Student: What is the target, and where is its site?

Tutor: It is a HigA family addiction module antidote protein from Betaproteobacteria. The site is a largely nonpolar patch of helices and adjoining loops.

Student: Here are the sequences.

Target: MATASRRKAAPGRAGAVAALARRTARRPVAPRNPMHPGYFLETRYLKPLGITQQALADALGISRRRVNELIRGRRGITADTAVRLALFFGNEASFWMQLQTDWDLHEAAKKLKL

Starting minibinder: GLTKAELLEMLREQFESSLERLHRAYQEMKPHMSEGQRREFRQLLTRAAKVLLELSVKKLKENGIGEAEEEFRRKFREFKEKLEE

Structure prediction before any mutation:
């Protein structure tokens, strides 16, 4: 509601949407500056905790190559990998999936020039 | 920073909590698994626990409290035994 004062009546939505867009930054359809999930994993978890790629591969029960591809951004986080990460690190698998989803949405928006 | 005693307590709590979480995950999934799947899952959990152990031991040694290492290794052995129950 671009012209809204605080009224008790329900706020109008019609033409206010267009006016609001002109007055405020438009809400993006996709995250604008997501961190790649592999970069996040490396910089926020592996390096601070002193975990090598080999140790992570052992802990997740996947190959060292697969870990390296994930860290280098050549492989995305699958649901299977998200569950393994959550099990090892003690957080939620959905956290890892959200990092990947944000990245995928950003990349799609970039291809669409948004 | 943390004192040595505070760090030791923190590492102990973190390691114990991690082992409990892994054990609970096994117990929750066990009824849904064949014996072959159970064996594979126990191996995965043991590898994860071993990595957590070595990280904890490394931290103990780096901070001059390496004498606590055997306590952590004993907890790891107990975890492995519980998985086989």
């Amino acid at each position: 509601m671009a012209t809204a004062s605080r009224r008790k009546a329900a706020p109008g939505r019609a033409g206010a949407v267009a006016a609001l867009a002109r007055r405020t930054a438009r809400r993006p359809v996709a995250p604008r500056n997501p961190m790649h999930p592999g970069y996040f994993l490396e910089t926020r978890y592996l390096k601070p905790l002193g975990i090598t790629q080999q140790a992570l591969a052992d802990a997740l029960g996947i190959s060292r190559r697969r870990v390296n591809e994930l860290i280098r951004g050549r492989r995305g986080i699958t649901a299977d990998t998200a569950v393994r990460l959550a099990l090892f690190f003690g957080n939620e698998a959905s956290f890892w999936m959200q990092l990947q989803t944000d990245w995928d949405l950003h990349e799609a928006a970039k291809k669409l020039k948004l | 920073g943390l004192t040595k005693a505070e760090l030791l307590e923190m590492l102990r709590e973190q390691f114990e909590s991690s082992l409990e979480r892994l054990h609970r995950a096994y117990q929750e999934m066990k009824p849904h698994m064949s014996e072959g799947q159970r064996r594979e899952f126990r191996q995965l959990l043991t590898r994860a626990a071993k990595v957590l152990l070595e990280l904890s031991v490394k931290k103990l040694k780096e901070n001059g409290i390496g004498e606590a290492e055997e306590e952590f290794r004993r907890k790891f052995r107990e975890f492995k035994e519980k998985l086989e129950e």

Tutor: Every structure and binding outcome here is computed, not measured. Each mutant is compared with the parent sequence, the best design so far.

Student: Compare the M33L mutant with the starting design: which is predicted to bind more tightly?

Tutor: Neither; they look equivalent. Binder position 33 lies in a loop, where neither side chain steadily touches the target. Met33 stays.

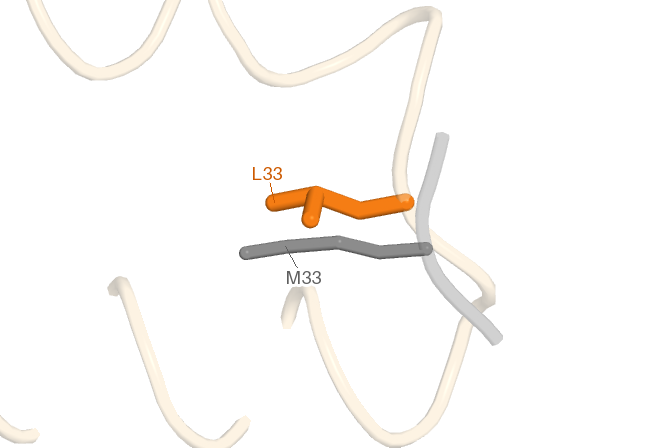
M33L, with no target residue near enough to draw; close-ups show old side chains gray, new ones orange and target residues blue. In every panel, a dashed line is a polar contact in that particular model; the text follows the consensus of the predictions, so the two can differ.

Student: Is V51A predicted to be a tighter or looser binder?

Tutor: Far looser. Val51, in the binder's second helix, rests against target Ala55, Ala59 and Phe88. The mutant has no reliable placement, probably because alanine leaves that nonpolar space underfilled.

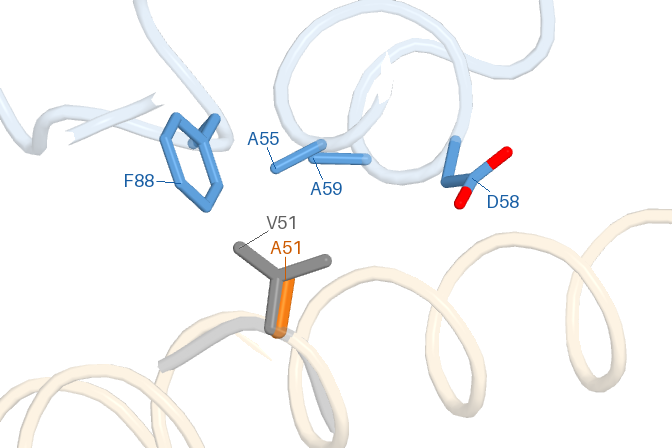
V51A overlaid on the parent's pose, with target Ala55, Asp58, Ala59 and Phe88.

Student: Does L52K compromise predicted recognition?

Tutor: No, it improves. Leu52, also in the second helix, lies against target Phe88. Lysine keeps that contact and adds a hydrogen bond to Phe88's backbone, plausibly because it offers both a carbon chain and a polar tip. Binder Val51 also gains target Asp58. This becomes the parent sequence.

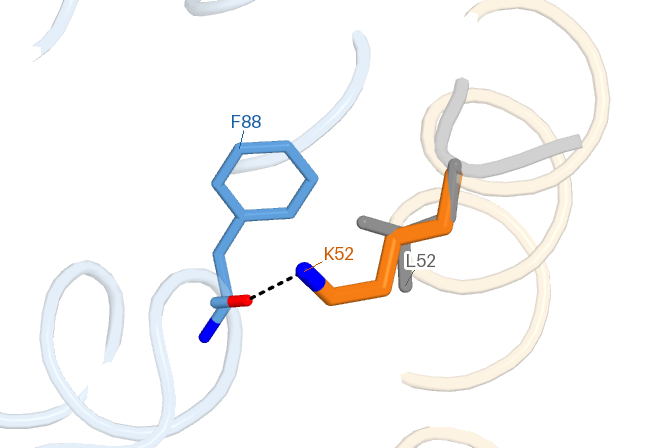
L52K beside target Phe88.

Student: Which should bind more tightly, the parent sequence or a mutant with H23Y and E54Q?

Tutor: The mutant, so both replacements carry forward. Neither position, in the first and second helices respectively, steadily touches the target before or after. Binder Arg47 gains contact with target Gly61, but the cause of the improvement is unclear, and neither replacement can be credited alone.

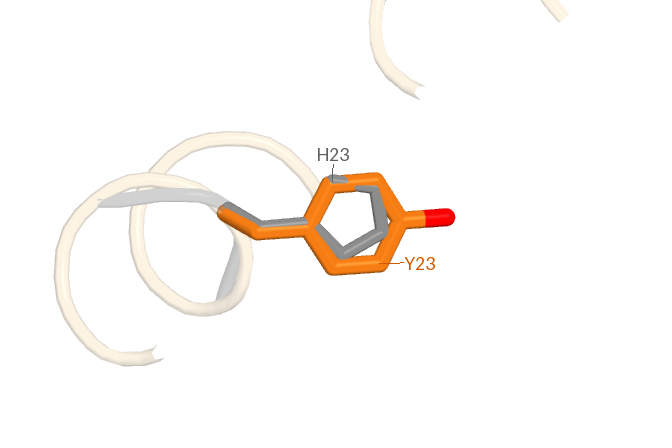
H23Y, with no target residue near enough to draw.

Student: Is L44I expected to bind more tightly or loosely?

Tutor: Far more loosely. Leu44, in the second helix, nestles against target Leu60 and Arg84; with isoleucine, the docking becomes uncertain. The two are equal in size, so shape probably matters.

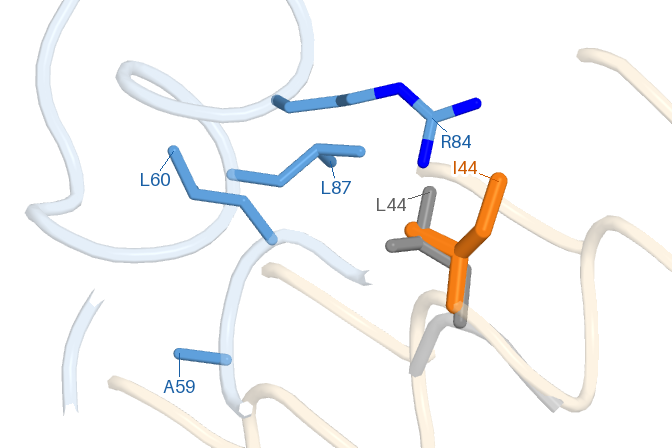
L44I with target Ala59, Leu60, Arg84 and Leu87.

Student: Do L22R and L44W compromise modelled recognition?

Tutor: Yes, severely, and no dependable complex emerges. Binder Leu22, in the first helix, touches target Leu87, while Leu44 meets Leu60 and Arg84. Charge at one nonpolar contact or bulk at the other could be responsible.

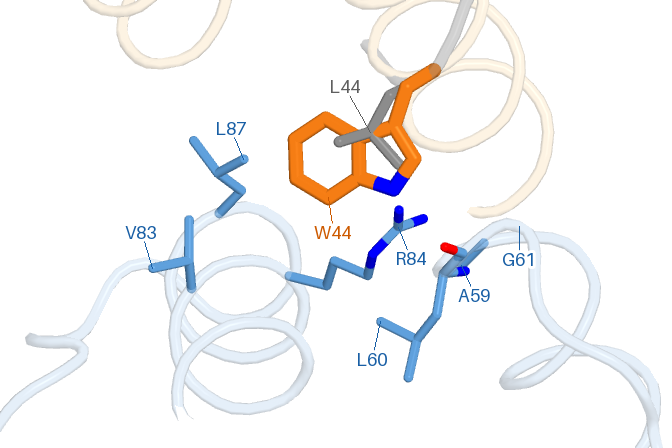
L44W overlaid on the parent's pose, near target Leu60, Arg84 and Leu87.

Student: Between R47H and the parent sequence, which has the stronger predicted binding?

Tutor: The parent sequence, by far. Arg47, in the second helix, reaches target Gly61, whereas the mutant's placement is unreliable. Histidine may lack the necessary reach or positive charge.

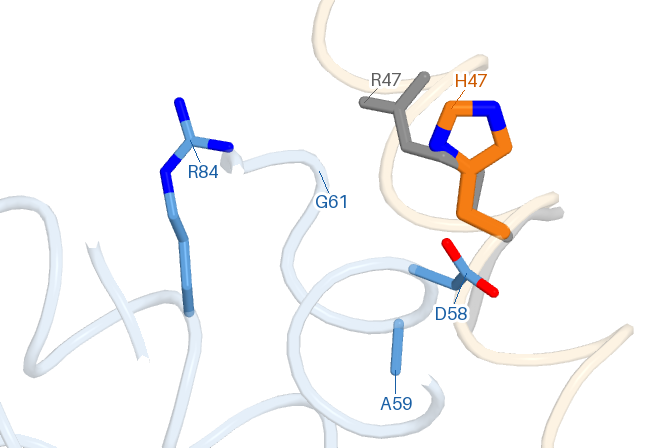
R47H with target Asp58, Ala59, Gly61 and Arg84.

Student: Do R21I and V51L tighten or loosen predicted binding?

Tutor: They loosen it greatly, leaving no trustworthy pose. Arg21, in the binder's first helix, hydrogen-bonds to the backbone of target Leu87 and Phe88 and touches Gly90. Isoleucine's side chain cannot make those bonds, and leucine may crowd Val51's space; the effects cannot be separated.

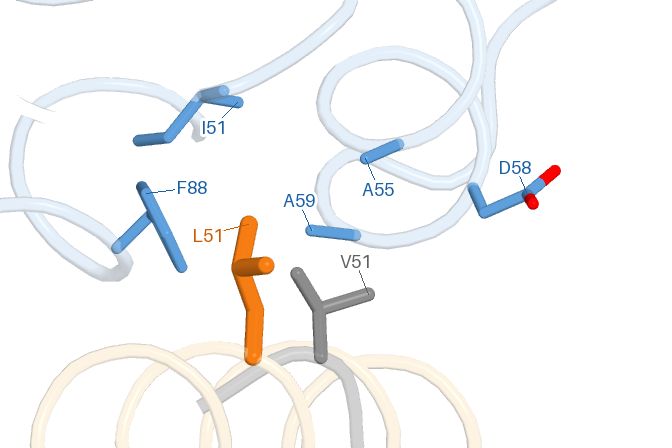
V51L with target Ile51, Ala55, Asp58, Ala59 and Phe88.

Student: Is V51T expected to compromise recognition?

Tutor: Yes. Threonine keeps target Ala55, Ala59 and Phe88 but loses Asp58. Binder Phe41 also loses target Leu87, and binder Leu44 loses target Leu60. Threonine is shaped like valine, so its hydroxyl probably suits this nonpolar spot poorly.

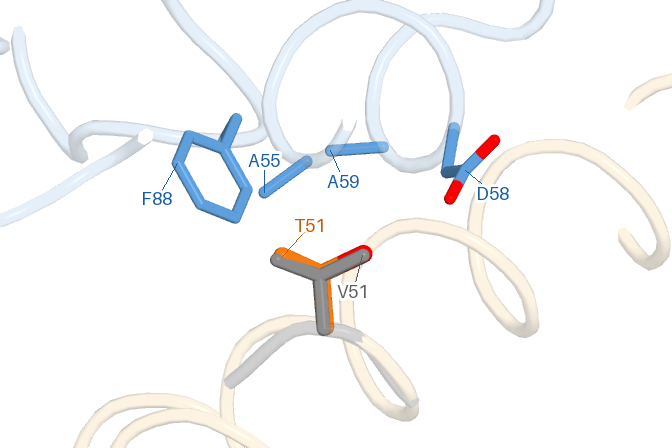
V51T with target Ala55, Asp58, Ala59 and Phe88.

Student: Which do the predictions favor, L45M or the parent sequence?

Tutor: The parent sequence, by a wide margin. Both side chains touch target Leu87 from the second helix, so the contacts do not explain the difference.

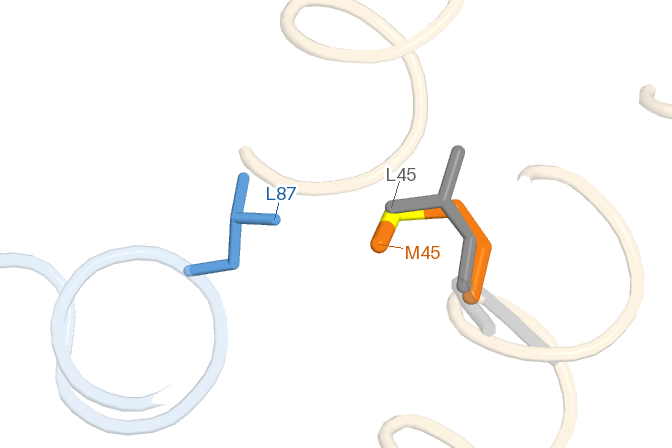
L45M beside target Leu87.

Student: With R21S and L44F, is modelled binding tighter or looser?

Tutor: Much looser. Ser21 makes no steady contact, forfeiting arginine's hydrogen bonds to the target backbone. Phe44 keeps target Leu60 and Arg84 and adds Leu87. The lost bonds are a plausible cause, though the larger ring may contribute.

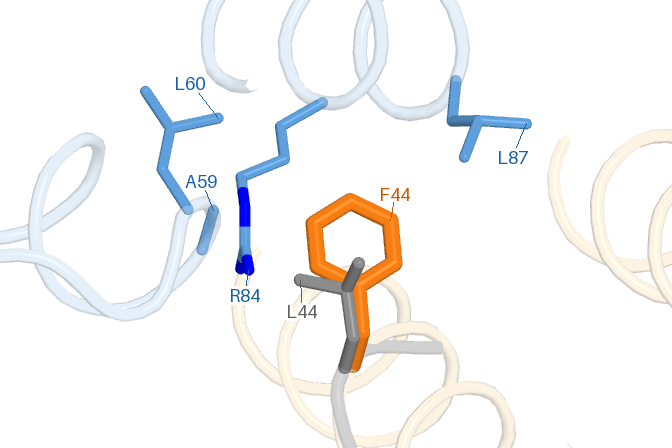
L44F with target Ala59, Leu60, Arg84 and Leu87.

Student: Do V51T and K52L together compromise predicted recognition?

Tutor: Yes, severely, with no convincing docking. Threonine brings a hydroxyl to Val51's nonpolar spot, and leucine removes Lys52's hydrogen bond to target Phe88. Each residue fares worse in its separate comparison, so the costs probably combine.

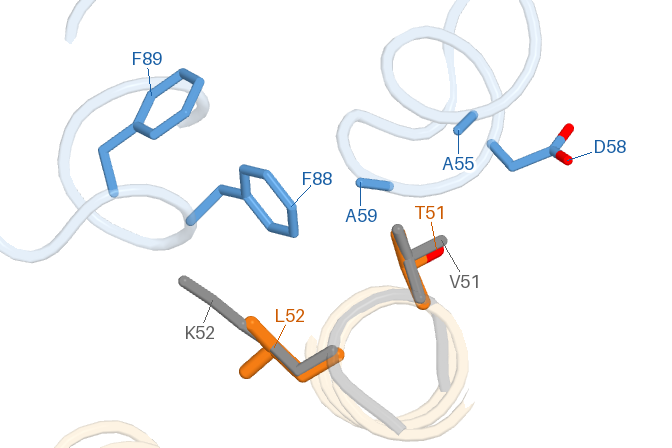
V51T and K52L overlaid on the parent's pose, near target Ala55, Ala59 and Phe88.

Student: Compare R21D with the parent sequence: which should bind more tightly?

Tutor: The parent sequence, by far; the mutant has no settled pose. Arg21 presumably donates its hydrogen bonds to the backbone carbonyls of target Leu87 and Phe88. Short, negative aspartate cannot do that.

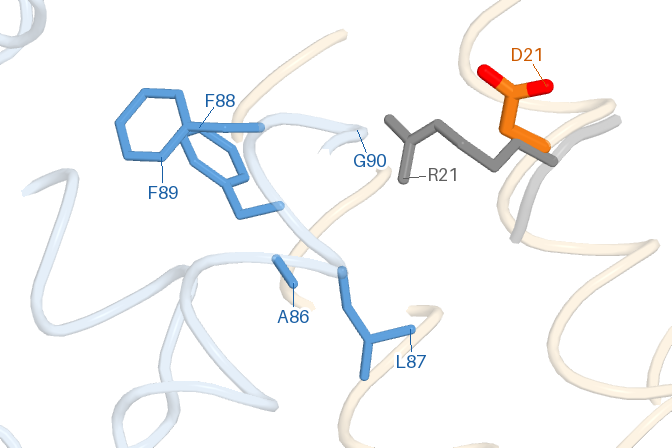
R21D near target Leu87, Phe88 and Gly90.

Student: Is the mutant with L44K and R47Q a tighter or looser predicted binder?

Tutor: Far looser, and its placement is uncertain. Lysine puts a positive charge where Leu44 meets target Leu60 and the likewise positive Arg84. Glutamine shortens and neutralizes the side chain that reaches target Gly61. Either could hurt.

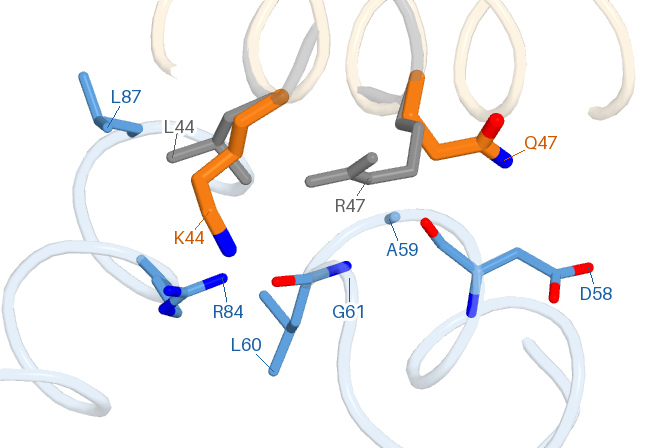
L44K and R47Q overlaid on the parent's pose, near target Leu60, Gly61 and Arg84.

Student: Do R21T and R47Y compromise computed recognition?

Tutor: Yes, greatly, leaving no reliable complex. Threonine is probably too short for Arg21's bonds to the target backbone, and a rigid tyrosine ring may not mimic Arg47 at target Gly61. Their individual costs are unknown.

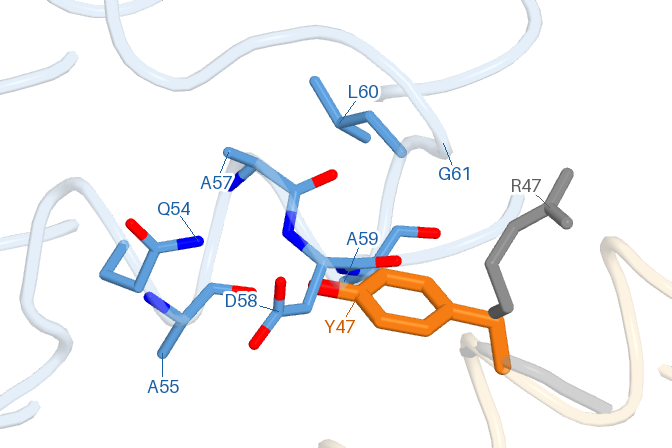
R47Y overlaid on the parent's pose, near target Asp58, Ala59 and Gly61.

Student: Which is predicted to bind more tightly, the parent sequence or a mutant with A48F and L55M?

Tutor: The parent sequence, by a long way; the mutant cannot be placed with confidence. In the second helix, Ala48 only grazes target Ala59 and Phe88, while binder Leu55 contacts target Ile51. The ring may not fit, or methionine may pack less well.

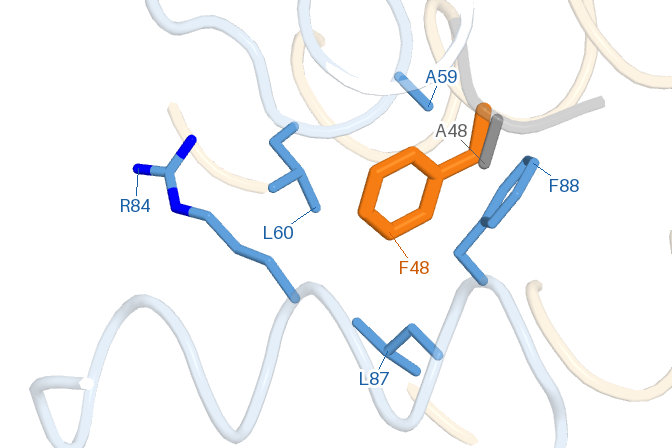
A48F with target Ala59, Leu60, Arg84, Leu87 and Phe88.

Student: Is A48I predicted to be tighter or looser?

Tutor: Far tighter, and the replacement is kept. Where alanine just brushes the target, isoleucine packs against Ala59, Leu87 and Phe88. It probably fills a nonpolar hollow without the bulk of a ring.

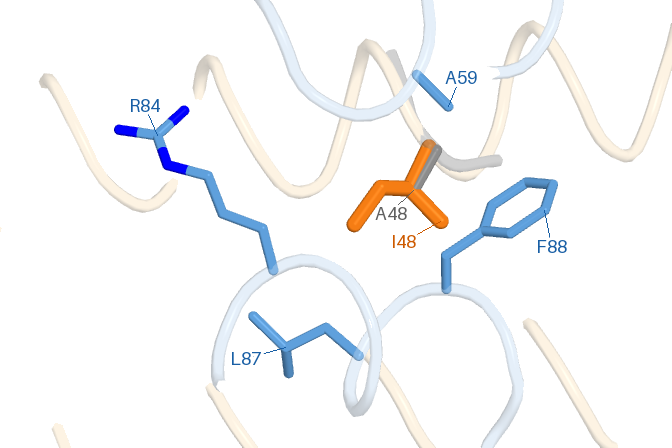
A48I with target Ala59, Arg84, Leu87 and Phe88.

Student: Which design is best overall?

Tutor: That mutant, carrying H23Y, A48I, L52K and E54Q. It is predicted to bind far better than the start, with a confidently modelled interface.

Final minibinder: GLTKAELLEMLREQFESSLERLYRAYQEMKPHMSEGQRREFRQLLTRIAKVKLQLSVKKLKENGIGEAEEEFRRKFREFKEKLEE

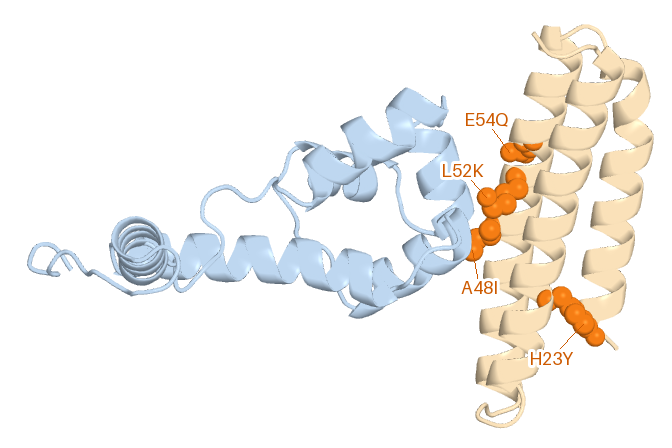
The final complex, with the target pale blue, the binder pale orange and side chains differing from the start as orange spheres.

Student: What does this target want from a binder?

Tutor: The predictions favor closely fitted nonpolar side chains along the binder's second helix: Leu44 against target Leu60 and Arg84, Ile48 against Ala59, Leu87 and Phe88, and Val51 against Ala55, Ala59 and Phe88. Binder Leu22, Phe41 and Leu45 also cover target Leu87, and Leu55 meets target Ile51.

Around that core, they favor long, positive side chains: Arg21 and Lys52 hydrogen-bonding to the backbone of target Leu87 and Phe88, respectively, and Arg47 lying against Ala59 and Gly61.

They disfavor shrinking Val51 or making it polar, aspartate at 21, histidine at 47, and even the conservative L44I and L45M. Aromatic rings at 44 or 48 and added charge in the core also look unfavorable, though that evidence comes only from paired replacements.